# Fitting a nanobody to a DUF952 protein

How can a binder cover greasy side chains while satisfying the polar and charged groups beside them? That is the problem posed by this site on a DUF952 domain-containing protein from a Chloroflexota bacterium, where helices and loops mix all three.

Target sequence: MADITYHGVPQPYWNALAPAEPYVPPDFEREGFIHCTDGSEAISIILTQYHKEDAGEWLVLSIDKSRIAAPVKYEDPAGIFPHVYGPLNRDAIVDVKPIGRASDGTFLLPG

Starting nanobody: QVQLQESGGGLVQPGGSLRLSCAASGTSGMLVLLGWYRQAPGKERELVASIIYRGSTKYAESVEGRFTISRDNVKNTLYLQMNSLKPEDTAMYYCRDEYKRSWGQGTQVTVSS

The predicted pose of the binder on its target:
């Protein structure tokens, strides 16, 4: 069974990246790691919590943790927020899907 | 930006009780994972308890059975019920949003006769 974690990214940002280059999110230089979230329901809640007011289309990356080349650390007490300490190799990204939104900007739960 | 504000600390005798609150604002949704931490003088900040949005909890061994973490997802408020308080529980208590690793300002709990 694949061991999947999730990461949200604005679609225009994703579309502007060179597809052969390892992925870094917009805030990578400031933070030094990539925020990921275990659980497809939890990533929707996280996106609503922090990005509800950020208009536009967003994508959710499904990331196979076993394929991540950079160091991965769980630094939270529940073990649900892995931090990827380096650029994300593209072959670790196993799916890229738009995430739906309500009219008020809420990111919809899967299903 | 999520803002966290603790309250409910104070001076209490050994064996007493306090209830701490942490109000979260600046968010329109529930927080996925929240924690209470404490820092005693001269010590590092340590996890006391955590709770995820679906309600599963974790406690430090030193407080298990005496402290209860809970949350109100409608009010975005985190609670810590502290019973059977001991002098060793004296610390500044902080709530934390674990996703962003952001802290409140803290509330002082002092257990002394």
């Amino acid at each position: 069974m694949a061991d999947i974690t999730y990461h949200g990214v604005p679609q225009p940002y994703w579309n502007a990246l060179a597809p052969a280059e390892p992925y870094v999110p917009p805030d990578f230089e400031r933070e030094g790691f990539i925020h990921c979230t275990d659980g497809s329901e939890a990533i929707s809640i996280i996106l609503t919590q922090y990005h509800k007011e950020d208009a536009g289309e967003w994508l959710v990356l499904s990331i196979d943790k076993s394929r991540i080349a950079a160091p991965v650390k769980y630094e939270d007490p529940a073990g649900i927020f892995p931090h990827v300490y380096g650029p994300l190799n593209r072959d670790a990204i196993v799916d890229v899907k738009p995430i739906g939104r309500a009219s008020d900007g809420t990111f919809l739960l899967p299903g | 930006q999520v803002q966290l504000q603790e309250s409910g600390g104070g001076l209490v005798q050994p064996g007493g009780s306090l209830r701490l609150s942490c109000a979260a604002s600046g968010t329109s949704g529930m927080l996925v994972l929240l924690g209470w931490y404490r820092q005693a003088p001269g010590k590092e900040r340590e996890l006391v308890a955590s709770i995820i949005y679906r309600g599963s909890t974790k406690y430090a061994e030193s407080v298990e059975g005496r402290f209860t973490i809970s949350r109100d997802n409608v009010k975005n408020t985190l609670y810590l019920q502290m019973n059977s308080l001991k002098p060793e529980d004296t610390a500044m208590y902080y709530c934390r949003d674990e996703y962003k690793r952001s802290w409140g300002q803290g509330t002082q709990v002092t257990v002394s006769s």

All structures and outcomes here are computed, not measured. Numbering runs sequentially along each chain, without an antibody scheme. Each step makes replacements in the incumbent, the best binder so far.

## 1. M30R, V32I, Y99F

Suppose M30R, V32I and Y99F were present. Would the nanobody bind more poorly? Yes, far more poorly, by prediction. Binder R30 and F99 keep their predecessors' contacts, while the larger I32 also reaches target A42. Binder L33 loses target I80, but these small shifts hardly explain the drop.

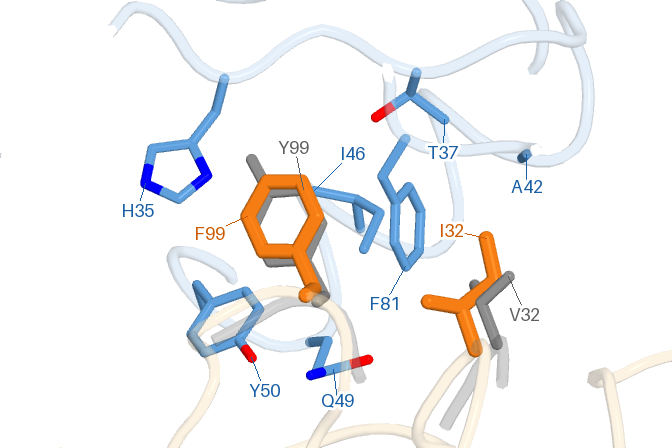
V32I and Y99F near target A42, I46, Y50 and F81, with old side chains gray, new ones orange and target residues blue. Here and below, any dashes link polar atoms that lie close in one sampled model; some don't hold up in repeat predictions, and the text doesn't count them.

## 2. V32A, I52T, K100M, R101M

Are V32A, I52T, K100M and R101M expected to enhance or reduce affinity? Neither, so the incumbent stays. Binder A32 keeps target I46 but loses I45 and F81, and T52 remains peripheral. The methionines give up salt bridges to target E31 and E75 while still lying against Y50, F33 and H83, suggesting those bridges are dispensable.

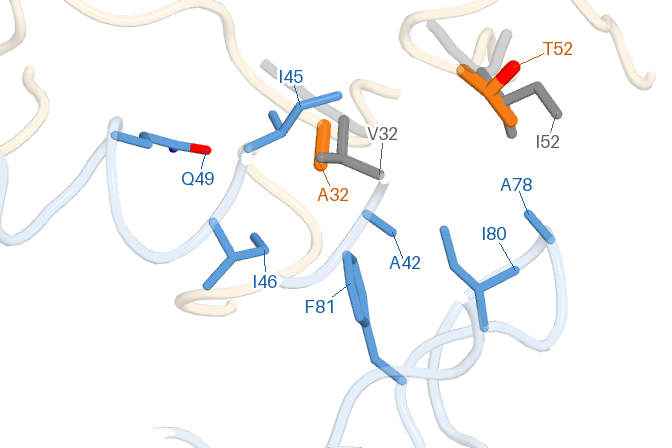
V32A and I52T near target I45, I46, A78 and F81.

## 3. I52A, Y53I, R54E, R101A

Could I52A, Y53I, R54E and R101A cost the binder some grip? Yes, the predicted grip loosens greatly, and no reliable pose emerges. Binder Y53 had hydrogen-bonded to target E41, and R54 had formed a salt bridge with it. Isoleucine cannot make that bond and glutamate could repel E41, though the alanines may contribute too.

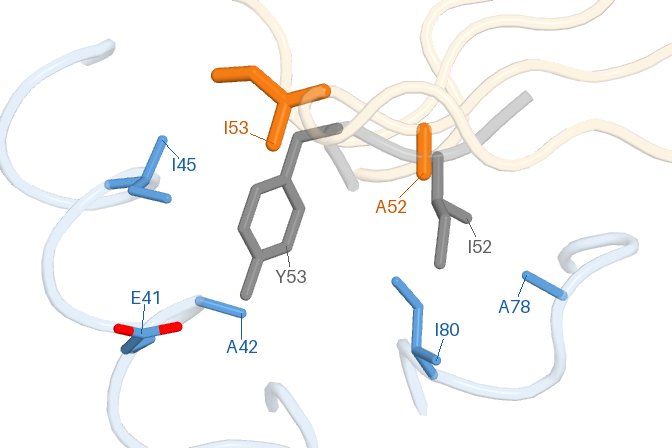
Y53I and I52A near target E41, I45 and A78.

## 4. L31F, Y99F, R101K

Is predicted binding lower or higher after L31F, Y99F and R101K? Essentially the same, and none is kept. Binder F31 still meets target Q49, while K101 keeps H83 but loses F33 and E75. Binder F99 touches target H35, I46, Y50 and F81 just as tyrosine did, so the hydroxyl appears optional.

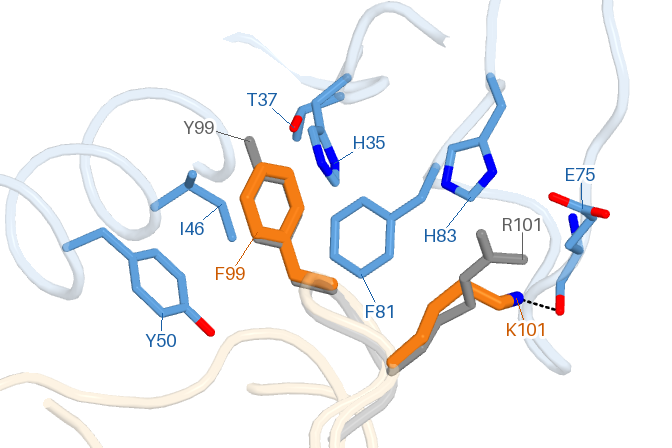
Y99F and R101K near target Y50, E75, F81 and H83.

## 5. T27S, Y53G

Should I worry that T27S and Y53G might wreck binding? Yes, binding is predicted to worsen sharply, leaving the pose uncertain. Binder T27 only grazed target Q49, whereas Y53 covered E41, A42 and I45 in the target's helix. Removing that ring is the likelier cause.

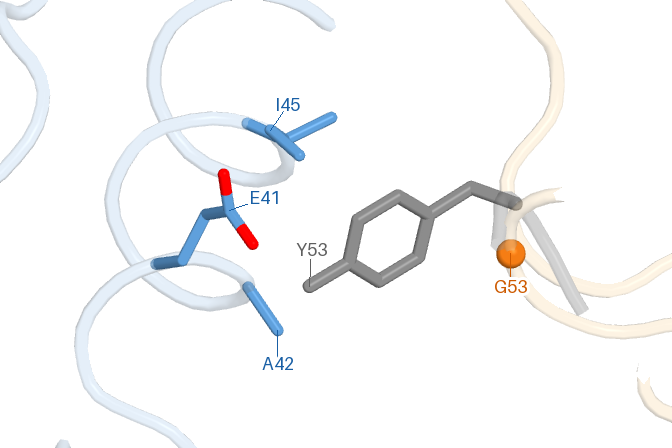
Y53G, laid onto the earlier design's pose, near target E41, A42 and I45.

## 6. T27E, D97K, Y99G

What happens to binding with T27E, D97K and Y99G? It likely falls steeply, and the binder cannot be placed with confidence. Binder D97 had hydrogen-bonded to target Q49 and Y50, next to the patch covered by binder Y99. Reversing the charge and removing the ring could disrupt both, while E27 adds an acid at the edge.

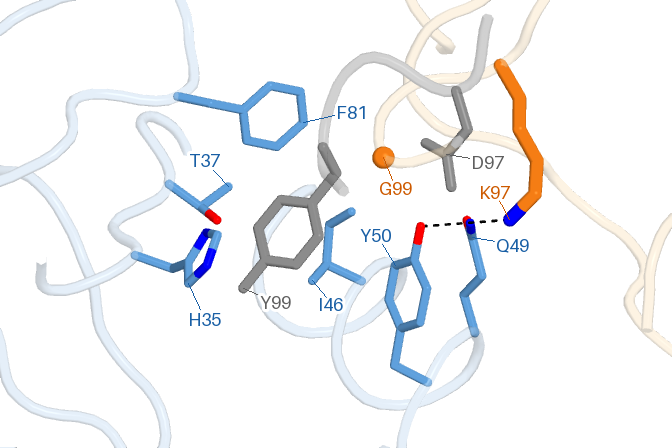
Y99G and D97K near target I46, Q49, Y50 and F81.

## 7. V32D, L33V, Y99D

Would V32D, L33V and Y99D make a poorer binder? Yes, a much poorer one in the model, with no dependable pose. All three original side chains touched target F81, and binder V32 and Y99 also shared target I46. Burying carboxylates against such nonpolar surface is probably costly, and valine shortens the reach at binder position 33.

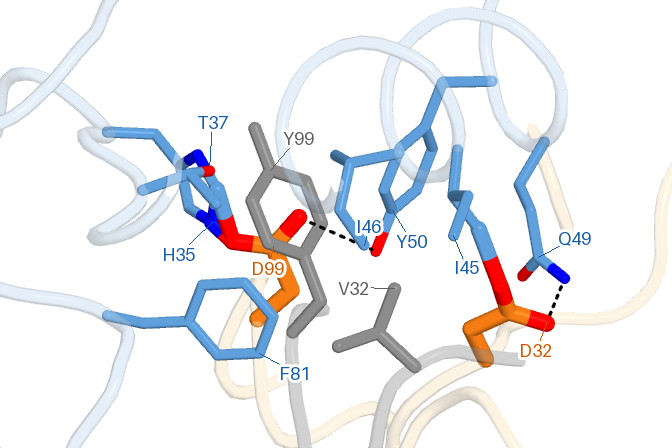
Y99D and V32D near target I45, I46, Y50 and F81.

## 8. Y99Q, K100V

Should Y99Q and K100V raise or reduce affinity? A large reduction is expected, without a trustworthy pose. Binder K100 loses the charge that paired with target E31, but step 2 tolerated that. Suspicion falls more on glutamine, a flexible, polar substitute for the ring against target I46 and F81.

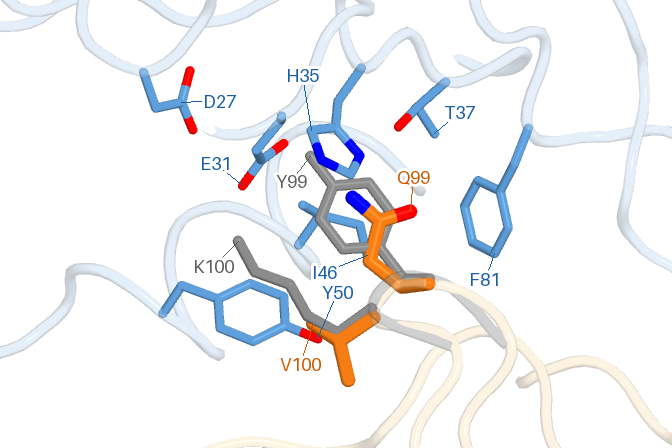
Y99Q and K100V near target E31, I46, Y50 and F81.

## 9. K58N, E98G, Y99S

Could K58N, E98G and Y99S loosen the grip? Yes, it is predicted to loosen. Binder S99 hydrogen-bonds to target Y50 but no longer reaches H35 or I46. Binder N58 loses the lysine's bond to the backbone of target P77, and G98 stops resting on that proline. The new polar contact seems poor compensation.

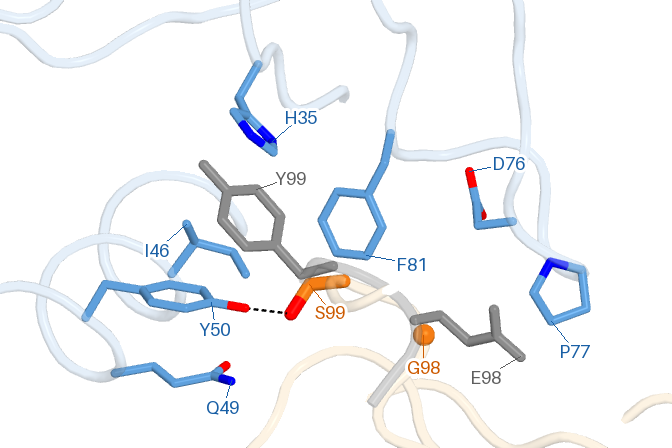
Y99S and E98G near target H35, I46, Y50 and P77.

## 10. M30F, L31F, I52L, D97T

Is binding lower or higher with M30F, L31F, I52L and D97T? The prediction is level, so the incumbent stands. The phenylalanines keep the contacts with target I45 and Q49, and binder L52 settles against target A78 and I80. Binder T97 drops the hydrogen bonds to target Q49 and Y50; either they matter little or added packing offsets them.

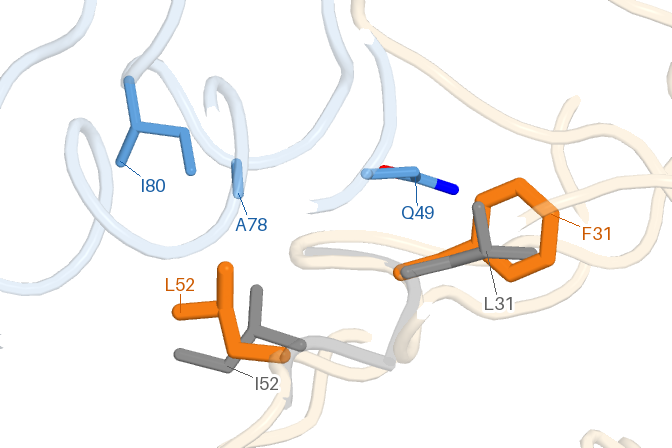
I52L and L31F near target Q49, A78 and I80.

## 11. L33E, Y99F, K100M, R101D

Are L33E, Y99F, K100M and R101D cause for worry? No, predicted binding is about unchanged, and the incumbent remains. Binder E33 sits near the like charge of target D76, but hydrogen-bonds to the backbone of A78, perhaps compensating. Binder F99 and M100 preserve their packing, while D101 makes no lasting contact.

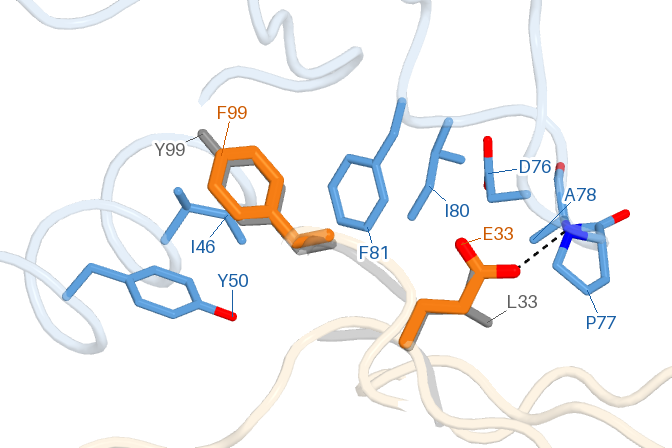
L33E and Y99F near target Y50, D76, A78 and F81.

## 12. L31I, R101M

What happens to binding with L31I and R101M? It likely goes up, and this becomes the incumbent. Binder I31 meets target Q49 as leucine did. Binder M101 keeps target F33 and H83, whose rings suit a long nonpolar chain, but loses the salt bridge to E75. The contacts do not explain the gain.

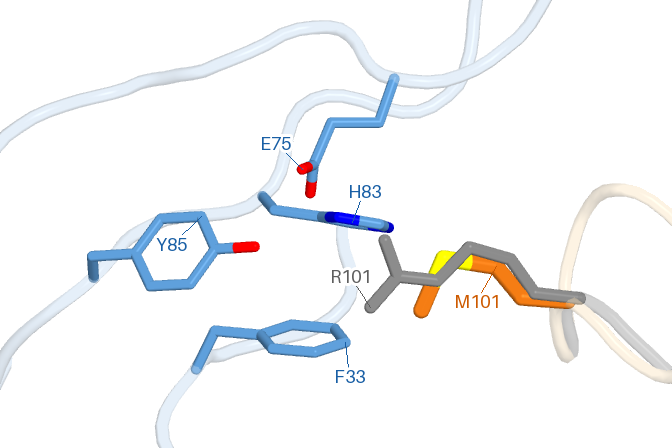
R101M near target F33, E75 and H83.

## 13. I52K, Y53F, K100S

Suppose I52K, Y53F and K100S were added. Would binding be poorer? No, it is predicted to improve, and all three carry forward. Binder K52 rests on target A78, where isoleucine had only brushed I80, and S100 adds a hydrogen bond to target Y50. Binder F53 loses its bond to target E41 but still covers E41 and I45, suggesting the ring matters more than the hydroxyl.

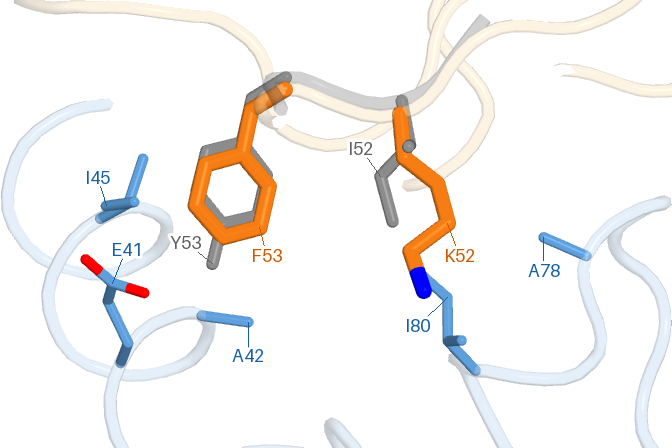
Y53F and I52K near target E41, I45 and A78.

## 14. T27I, S50P, E98S, Y99K

Are T27I, S50P, E98S and Y99K expected to enhance or reduce affinity? They are expected to reduce it greatly. Binder K99 hydrogen-bonds to target H35 but puts a charge beside I46 and F81. Binder I27 loses a bond to target Q49's backbone. Binder P50 still meets target P77, but S98 largely withdraws from it. The lost aromatic ring is again a plausible culprit.

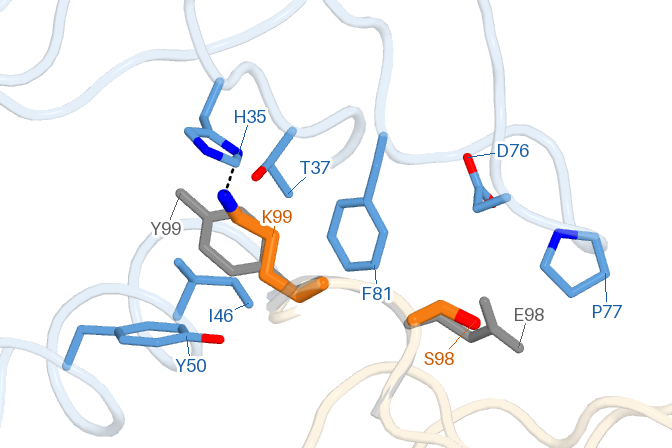
Y99K and E98S near target H35, I46, P77 and F81.

## 15. S28N, F53Y, S100K, M101R

Could S28N, F53Y, S100K and M101R cost some grip? No, the modelled grip tightens, giving a new incumbent. Binder N28's amide adds hydrogen bonds to target E53 and Q49's backbone, while the backbones of binder G29 and M30 also engage Q49.

The other replacements restore starting residues. Binder Y53 regains its bond to target E41, R101 pairs with target E75 and bonds to H83, and K100 gives up serine's bond to target Y50. The richer polar network may explain the gain, though no replacement is isolated.

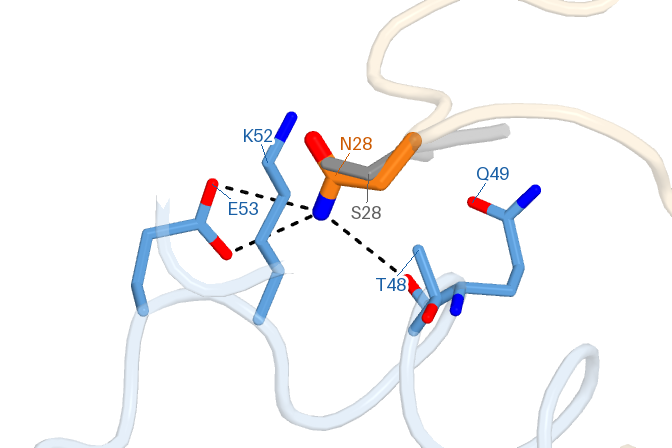
S28N near target T48, Q49, K52 and E53.

## 16. T27S, R101T

Is predicted binding lower or higher after T27S and R101T? Lower, so both are dropped. Binder position 27 only skims target Q49 either way, while the short T101 loses target F33, E75 and H83. That loss may matter in this design, although step 11 tolerated a similar one.

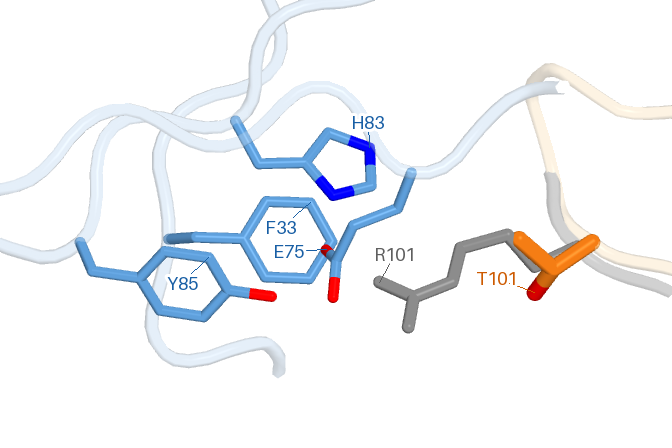
R101T near target F33, E75 and H83.

## 17. N28S, M30E, K100M, R101E

Should I worry about N28S, M30E, K100M and R101E? Yes, binding is predicted to worsen greatly. Binder S28 retains only target K52, and E30 lifts away from target I45, as the loop's hydrogen bonds to Q49 disappear. Binder M100 still meets target Y50, but E101 faces the like charge of target E75. The lost network and the repulsion probably both contribute.

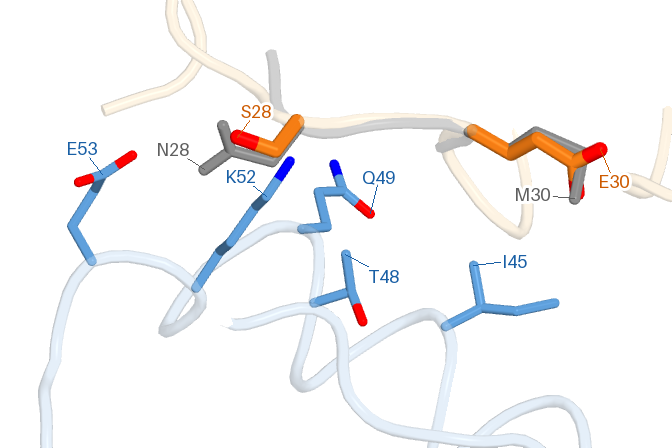
N28S and M30E near target I45, Q49, K52 and E53.

## What does this target want?

The best design comes from step 15. It differs from the start by S28N, L31I and I52K and is predicted to bind far better, with a confidently modelled interface.

Final nanobody: QVQLQESGGGLVQPGGSLRLSCAASGTNGMIVLLGWYRQAPGKERELVASIKYRGSTKYAESVEGRFTISRDNVKNTLYLQMNSLKPEDTAMYYCRDEYKRSWGQGTQVTVSS

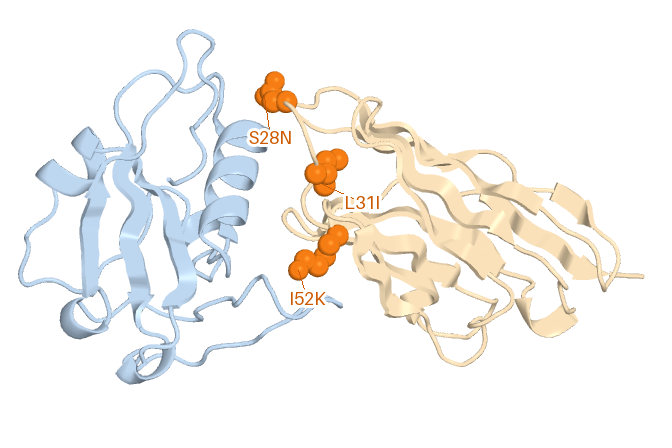
The final complex, with the target pale blue, the binder pale orange and side chains that differ from the start as orange spheres.

The predictions favor aromatic rings at binder position 99, against target H35, I46, Y50 and F81, and at position 53, against target E41 and I45. Tyrosine or phenylalanine can serve at either. Every variant lacking one of these rings fares worse, though always alongside other replacements.

Around the rings, the favored design places nonpolar M30, V32 and L33 over target I45, I46 and the loop from D76 to F81. Binder N28 and the neighboring backbone hydrogen-bond to target Q49, while binder R54 pairs with target E41 and binder K58 bonds to target P77's backbone. Binder position 101 does best with a long side chain, arginine or methionine, against target F33 and H83, while positions 31, 52 and 100 accept varied chemistry.

Above all, the predictions argue against trading either ring for a small or charged residue. Acids at binder positions 30, 32 and 54 also appear only in much poorer designs, and those at 101 give mixed results.